The binder covered a mostly helical surface of a bacterial vesicle transport v-SNARE N-terminal domain-containing protein: two stretches of helix rich in charged side chains, and the short loop joining them.

Target sequence: MRTSGFTGIPGDNAMSIRTIAKDLYRLRREVEQLEKEIRTVPVEKQEEVKTRLRKQRAELERVQRMLDGAKEKPAYRIPR

The starting design was an antibody Fv: VH: QVQLKESGPGILQPSQTLSLTCSFSGFSLSTIGTGISWIRQPSGKGLEWLAHIDYADKKDYNPSLKSRLKISKDTSNNQVFLKITSVDTADTATYYCVQIMSNYWGQGTSVTVSS VL: DIVLTQSPGSLAVSLGQRATISCRASESLPDTSGNALHWYQQKPGQPPKLLIYRASNRASGIPDRFSGSGSRTDFTLTINPVEADDVATYYCQQIGDDSITFGAGTKLEIK

In silico complex, binder last:
């Protein structure tokens, strides 16, 4: 697996954006699953699920910011 | 200390819009994982779920009633609202707001649609 | 749209005996993550009270004589032994992806 896609090698930014987008899709699915799970557990027993949901939503927001940043990279990118 | 209380019009005529308010305390819809449902029960009959709204503003509706239902929230005032359009006598019931998967139910508000 | 079919509609059981209430789902329900089956007890003039969640787990404060079993489409609530305090209507409930459904209820009486 390659490291972060912001290296300056031609094509690396497209690979990084695809990798970030794949992670974003996975994280959205995981958050949706936790939101469903929380509704199957009594309120007084939800703290573990809430903790996992909190963690996954924070990661989702972080990856969303990474994607937004990758799309706004400077115009000195190598043209196609 | 969780408390929920429904309010509504008591009596309406057919074709009117039923507006219900759930006022609650002891939790907030800004808190991750929270949500409120509306459930109704005609006298002597079973429970029917109507709608759900959660902390993330995800809205779910009973498919057989969806075209007539609108749920919304005011998180800062701890309120949830339900509107049911084009009521008829079949909408006569006690209406509850409830924190799902808990024993925290409102007392219920009685609604009669009279001809 | 998931339909829950409860049987019987009503049931009379002697004190100390076993009561068995069935709930059948129109689609398979997993016991995790959003498609679980729950059981509620409702006494006259009161809101429902959660008994069993995710098919087989007792809610807080629910005595051992209440138990749930089943998976996928066929679920059972068992009350053994039945006590006088158990006179109530019992509902199964599922919480799915975008919907919540209740069974029609089963009224338990002491004969």
């Amino acid at each position: 697996m390659r490291t972060s896609g912001f290296t300056g090698i031609p094509g690396d930014n497209a690979m990084s954006i695809r990798t970030i987008a794949k992670d974003l899709y996975r994280l959205r699915r995981e958050v949706e699953q936790l939101e469903k799970e929380i509704r199957t557990v009594p309120v007084e027993k939800q703290e573990e699920v809430k903790t996992r949901l909190r963690k996954q939503r924070a990661e989702l927001e972080r990856v969303q910011r990474m994607l937004d940043g990758a799309k706004e990279k400077p115009a000195y990118r190598i043209p196609r | 200390q969780v408390q929920l209380k429904e309010s509504g019009p008591g009596i309406l005529q057919p074709s009117q819009t039923l507006s219900l308010t759930c006022s609650f305390s002891g939790f907030s819809l800004s808190t991750i994982g929270t949500g409120i449902s509306w459930i109704r029960q005609p006298s002597g009959k079973g429970l029917e779920w109507l709608a759900h709204i959660d902390y993330a503003d995800k809205k779910d509706y009973n498919p057989s009633l969806k075209s007539r239902l609108k749920i919304s929230k005011d998180t800062s005032n701890n309120q949830v609202f339900l509107k049911i359009t084009s009521v008829d006598t079949a909408d006569t019931a006690t209406y509850y707001c409830v924190q799902i998967m808990s024993n925290y139910w409102g007392q219920g508000t009685s609604v009669t649609v009279s001809s | 749209d998931i339909v829950l079919t409860q049987s019987p509609g009503s049931l009379a059981v002697s004190l100390g005996q076993r009561a068995t209430i069935s709930c059948r789902a129109s689609e398979s329900l997993p016991d995790t993550s959003g498609n679980a089956l729950h059981w509620y007890q409702q006494k006259p003039g009161q809101p429902p009270k959660l008994l069993i969640y995710r098919a087989s787990n007792r809610a807080s404060g629910i005595p051992d004589r209440f138990s749930g079993s089943g998976s996928r489409t066929d679920f059972t609530l068992t009350i053994n032994p039945v006590e006088a305090d158990d006179v109530a209507t019992y509902y199964c409930q599922q919480i799915g992806d975008d919907s919540i459904t209740f069974g029609a209820g089963t009224k338990l009486e002491i004969k």

All structures and outcomes here were computed, and none was confirmed by experiment. Binder residues are marked HC (heavy chain) or LC (light chain), and unmarked residues belong to the target. Numbering runs sequentially along each chain rather than by an antibody scheme.

Step 1 made HC Y55S/LC S60L in the starting design, the first incumbent. HC Tyr55, in CDR-H2, had hydrogen-bonded to Glu35 and rested against both Glu35 and Arg57. LC Ser60, in CDR-L2, had only grazed Glu44 and Lys45. The variant was predicted to bind less tightly than the incumbent. It had no reliable pose. Serine probably could not replace the tyrosine's reach and surface, though the LC edit may have contributed.

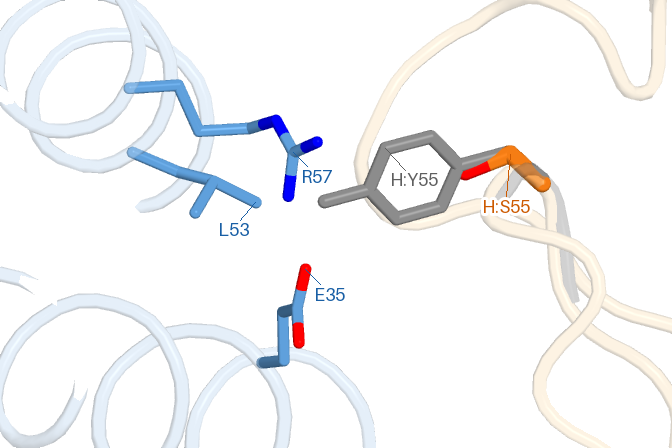
HC Y55S laid onto the incumbent's pose, with the old side chain in gray, the new one in orange, and target Glu35, Leu53 and Arg57 in blue. These views use one predicted model apiece and draw its polar contacts as dashes; the text counts only contacts that most of the models share.

Step 2 was LC H38Y/D97N. LC His38, in CDR-L1, had leaned on Thr40, while LC Asp97, in CDR-L3, had formed a salt bridge with Lys36. Against the target, this form performed far worse than the incumbent in the prediction. Its contacts could not be assigned with confidence. Asparagine removed the charge that paired with Lys36, and tyrosine may have crowded Thr40; either could account for the loss.

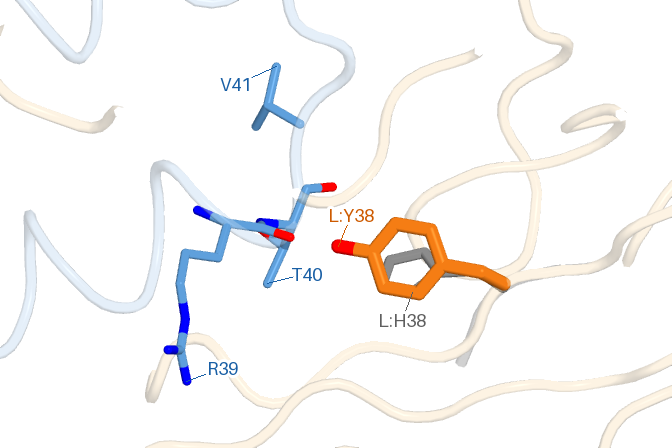
LC H38Y laid onto the incumbent's pose, beside target Arg39, Thr40 and Val41.

Step 3 tried HC Y55H/LC A36S, replacing the tyrosine that met Glu35 and Arg57 and a CDR-L1 alanine that brushed Thr40. Binding to the target dropped, per the model. No dependable complex emerged. Histidine is aromatic and can donate a hydrogen bond, but it may have been too short to stand in for tyrosine. The serine's share was unknown.

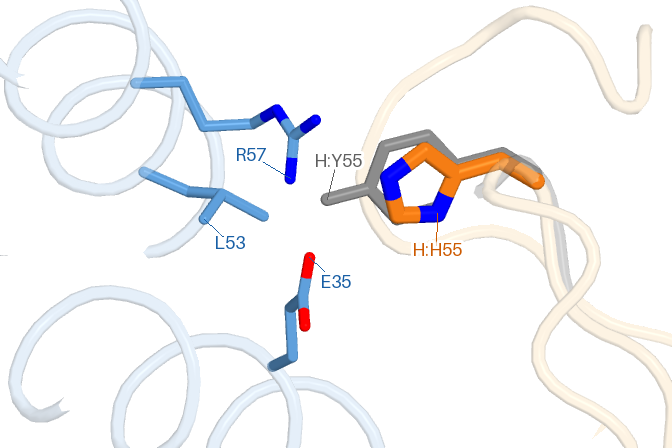
HC Y55H laid onto the incumbent's pose, near target Glu35, Leu53 and Arg57.

Step 4 introduced HC A56Y/M101G. HC Ala56, in CDR-H2, had scarcely reached Glu35. HC Met101, in CDR-H3, had lain along Arg39, Thr40, Val41 and Pro42, with a backbone-to-backbone hydrogen bond to Val43. With these edits in place, the binder was expected to bind the target better, and it became the incumbent.

HC Tyr56 lay against Arg57 and hydrogen-bonded to it, and HC Tyr55 gained a bond to the same arginine. HC Gly101 only skimmed the target. HC Ser102 lost contact with Val43, but HC Asn103 now met Pro42 and bonded to the Val43 backbone. Tyrosine suits arginine by offering a flat face and a hydroxyl, and glycine may have let CDR-H3 settle differently against the target's loop. Neither edit could be credited alone.

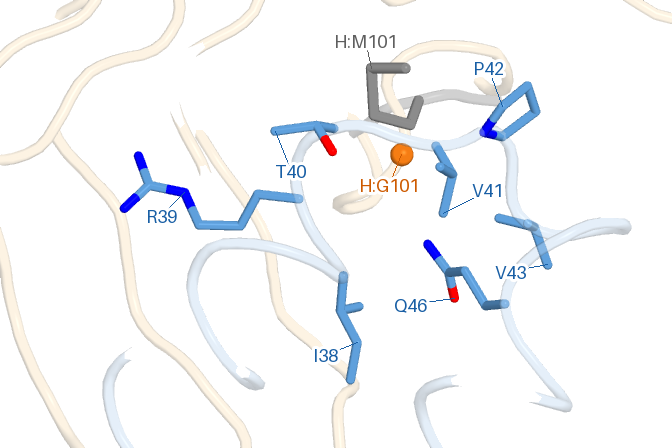
HC M101G with target Ile38 through Val43 and Gln46.

Step 5 was HC G33N/G101N. HC Gly33, in CDR-H1, had made glancing contact with Ile38 and Leu53, as HC Gly101 had with Ile38, Arg39, Val41 through Val43, and Gln46. Predicted binding after these edits deteriorated sharply. The variant could not be placed reliably. One or both sites may have lacked room for asparagine or relied on glycine's backbone freedom.

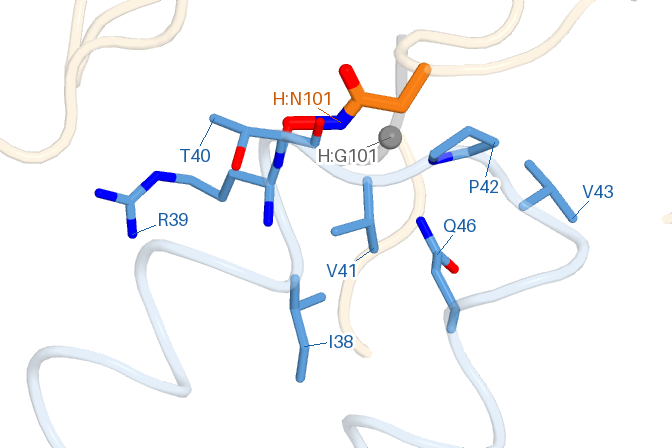
HC G101N with target Ile38 through Val43 and Gln46.

Step 6 made LC S33D/G34V in CDR-L1. LC Ser33 had by then only brushed Gln33, and LC Gly34 had sat at the edge of Gln33, Lys36 and Thr40. The variant was predicted to bind more tightly than the incumbent, and both edits were carried forward.

LC Val34 nestled against Gln33, Lys36 and Glu37. LC Asp33 contacted Glu37 and made a backbone hydrogen bond with Thr40, to which LC Arg54 also gained a bond. Valine can cover the nonpolar stems of long polar side chains, which may have helped. The aspartate sat near the like charge of Glu37, so the gain did not show that an acid was preferred there.

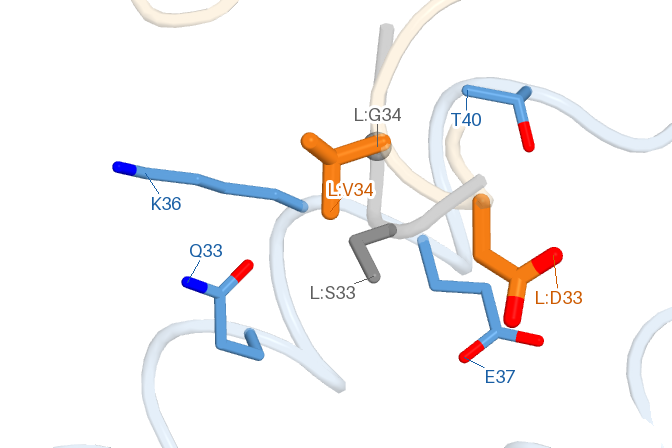
LC S33D/G34V with target Gln33, Lys36, Glu37 and Thr40.

Step 7 was HC D60N/G101P. HC Asp60, in CDR-H2, had held a salt bridge with Arg39, and HC Gly101 had lightly touched Ile38, Arg39, Val41, Pro42 and Gln46. In the model, this form performed much worse against the target than the incumbent. No trustworthy pose was found. Neutralizing the partner of Arg39 and stiffening CDR-H3 with proline were both plausible causes.

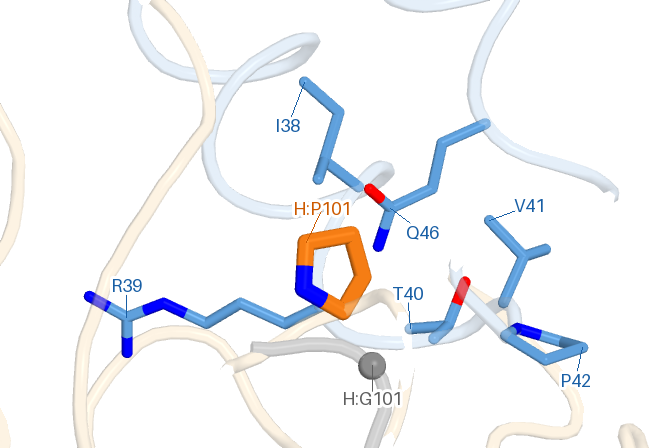
HC G101P laid onto the incumbent's pose, with target Ile38 through Pro42 and Gln46.

Step 8 tried HC I100T/LC L29I. HC Ile100, in CDR-H3, had pressed against Ile38 and Arg39 and made a backbone hydrogen bond with Gln46. LC Leu29, in CDR-L1, had no lasting target contact. Computed binding rose, and the variant became the incumbent. HC Thr100 kept the same contacts and LC Ile29 stayed off the target, so the contacts did not explain the gain.

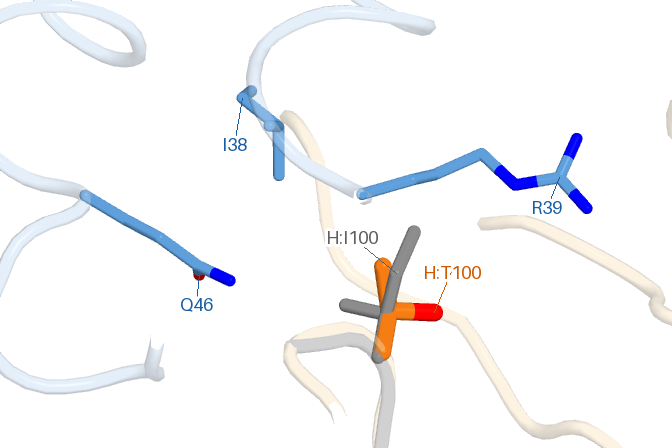
HC I100T with target Ile38, Arg39 and Gln46.

Step 9 introduced HC Y56R/D60N. HC Tyr56 had lain against Arg57 and bonded to it, and HC Asp60 had paired with Arg39. With these edits in place, the binder was expected to bind far worse. Its placement was uncertain. Both edits made CDR-H2 more positive opposite target arginines, so repulsion and the missing salt bridge were likely contributors.

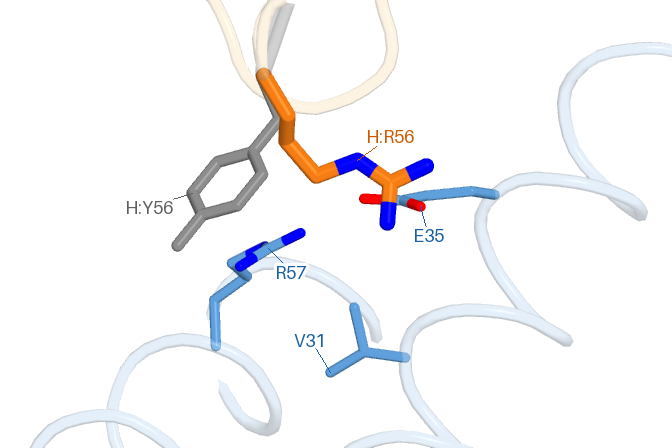
HC Y56R laid onto the incumbent's pose, near target Val31, Glu35 and Arg57.

Step 10 was HC Y55V/T100I. HC Tyr55 had hydrogen-bonded to Glu35 and Arg57 while resting on Glu35 and Leu53. HC Thr100 had engaged Ile38, Arg39 and Gln46. Modelled binding after these edits deteriorated. The restored HC Ile100 matched the threonine's contacts, but HC Val55 no longer held any steady contact. Losing the tyrosine was the visible explanation, although undoing part of step 8 may also have mattered.

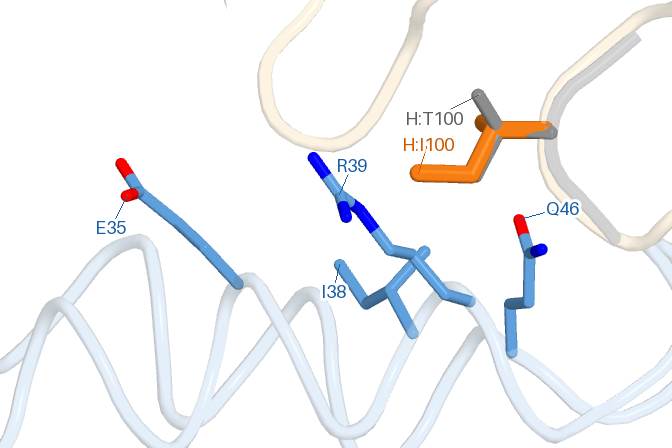
HC T100I with target Glu35, Ile38, Arg39 and Gln46.

Step 11 made HC T34I/LC N35Q. HC Thr34, in CDR-H1, had just reached Lys50, and LC Asn35, in CDR-L1, had grazed Thr40. The variant was predicted to bind much less tightly than the incumbent. It gave no reliable pose, and such faint original contacts did not explain so large a loss. Either residue may have helped shape its own loop.

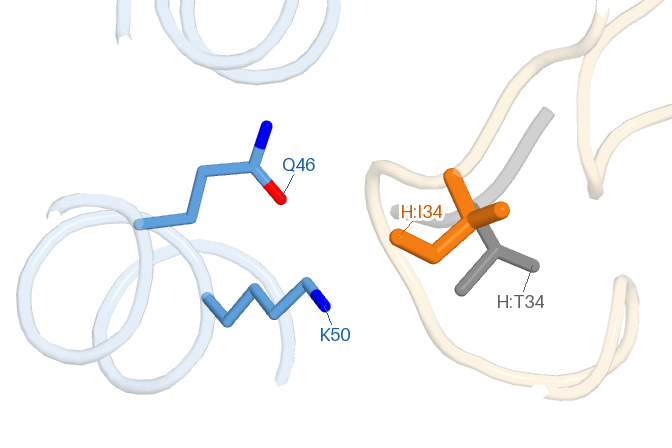
HC T34I laid onto the incumbent's pose, beside target Gln46 and Lys50.

Step 12 was HC Y55R/LC R54G. HC Tyr55 had linked Glu35, Leu53 and Arg57. LC Arg54, in CDR-L2, had bonded to Thr40 and lain across Thr40 and Val41. Against the target, this form was computed to perform far worse than the incumbent. New contacts could not be trusted. Arginine might have paired with Glu35, but it would also have faced Arg57, while glycine removed the side chain covering Thr40 and Val41.

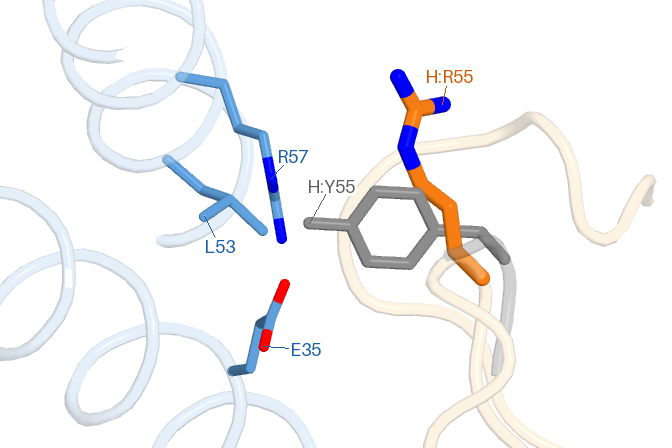
HC Y55R laid onto the incumbent's pose, near target Glu35, Leu53 and Arg57.

Step 13 tried HC T31D/Y56L. HC Thr31, in CDR-H1, had no persistent target contact, and HC Tyr56 had both covered Arg57 and bonded to it. Binding held about steady, per the model, and the incumbent stayed.

HC Asp31 remained off the target, and HC Leu56 rested on Arg57 without a hydrogen bond. HC Tyr55 lost its Arg57 bond and its Leu53 contact, while HC Ile32 reached Lys50 and LC Arg54 formed a salt bridge with Glu37. Nonpolar contact with Arg57 may have sufficed, or the gains may have offset the losses.

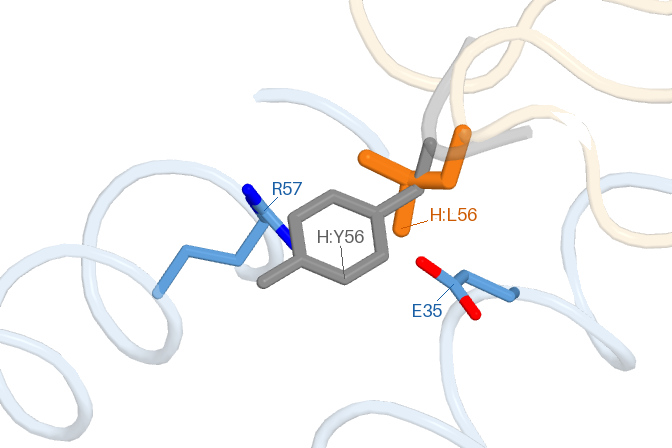
HC Y56L with target Glu35 and Arg57.

Step 14 introduced HC G101P/LC D33S. HC Gly101 had skimmed the target's loop and its flanks, and LC Asp33 had contacted Glu37 and made a backbone bond with Thr40. With these edits in place, the binder was expected to bind much worse.

LC Ser33 kept both contacts without the charge conflict. HC Pro101 pressed on Ile38 and Gln46, HC Ile32 picked up Lys50, and LC Ile95 met Thr40. However, HC Gln99 lost Val43, HC Thr100 lost Arg39, and HC Ile32 lost Arg57. This suggested that proline had unseated CDR-H3, though its effect was not isolated.

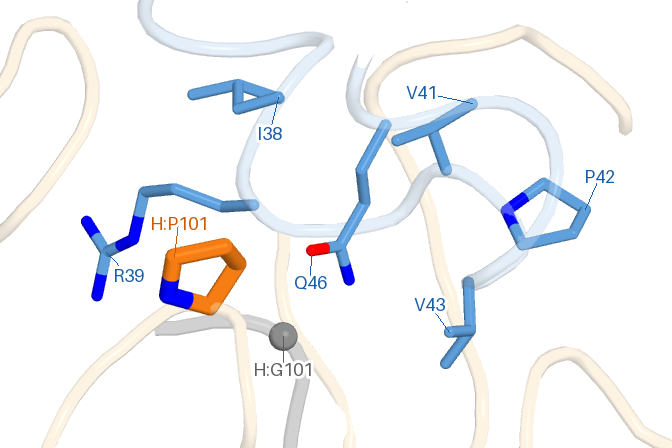
HC G101P with target Ile38, Arg39, Val41, Pro42, Val43 and Gln46.

Step 15 was HC Y56H/S102T. HC Tyr56 had engaged Arg57, and HC Ser102, in CDR-H3, had faintly touched Arg39. Predicted binding after these edits deteriorated greatly. No dependable complex was obtained. Histidine, more polar than tyrosine or leucine, may have covered Arg57 poorly, or the branched threonine may have strained CDR-H3.

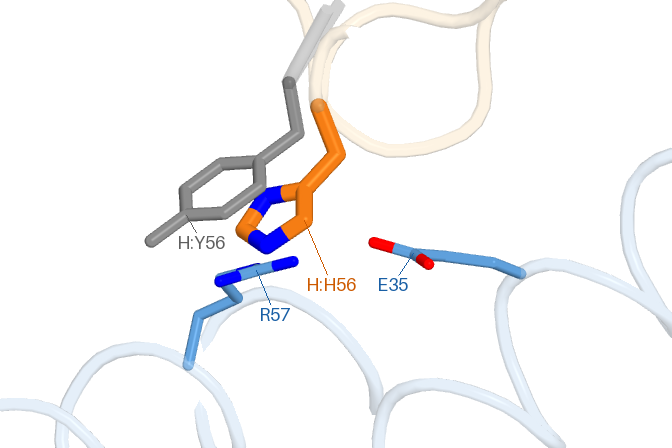
HC Y56H laid onto the incumbent's pose, beside target Glu35 and Arg57.

The best design overall came from step 8 and carried HC A56Y/I100T/M101G and LC L29I/S33D/G34V. It was predicted to bind far better than the start, with moderate confidence in the modelled interface.

Final sequence: VH: QVQLKESGPGILQPSQTLSLTCSFSGFSLSTIGTGISWIRQPSGKGLEWLAHIDYYDKKDYNPSLKSRLKISKDTSNNQVFLKITSVDTADTATYYCVQTGSNYWGQGTSVTVSS VL: DIVLTQSPGSLAVSLGQRATISCRASESIPDTDVNALHWYQQKPGQPPKLLIYRASNRASGIPDRFSGSGSRTDFTLTINPVEADDVATYYCQQIGDDSITFGAGTKLEIK

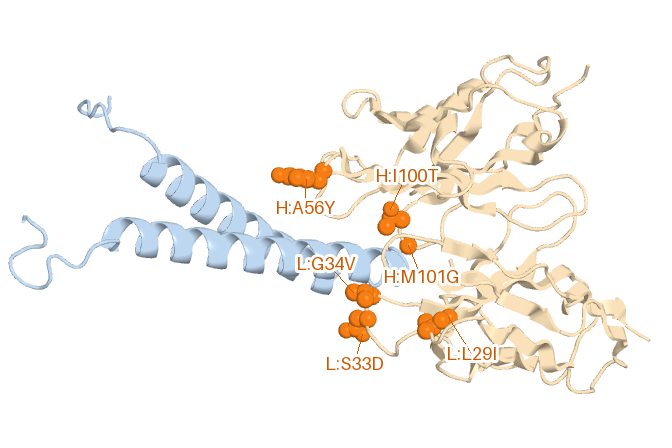
The whole final complex, with the target in pale blue, the binder in pale orange, and side chains that differ from the start as orange spheres.

On the helices, the predictions favored tyrosine at HC 55 to span Glu35 and Arg57, and tyrosine or possibly leucine at HC 56 to cover Arg57. They favored acids at HC 60 and LC 97, opposite Arg39 and Lys36, and the LC Asp33/Val34 pair along Gln33, Lys36 and Glu37. HC Ile32, never edited, supplied nonpolar contact with Leu53, Arg54 and Arg57. Around the target's loop, they favored keeping LC His38 and LC Arg54 on Thr40, along with HC Thr100 and a flexible HC Gly101. In that arrangement, HC Asn103 and HC Tyr104 engaged the stretch from Pro42 to Glu44, and the framework residues LC Leu50 and LC Tyr53 covered Pro42.

The predictions disfavored variants that replaced HC Tyr55, neutralized either salt bridge, put arginine or histidine at HC 56, or put proline or asparagine at HC 101. Enlarging HC Gly33, HC Thr34, HC Ser102 or LC Asn35 also accompanied large predicted losses, despite their faint contacts. Because every step paired its edits, these preferences were best supported where they recurred with different partners, as at HC 55, HC 60 and HC 101.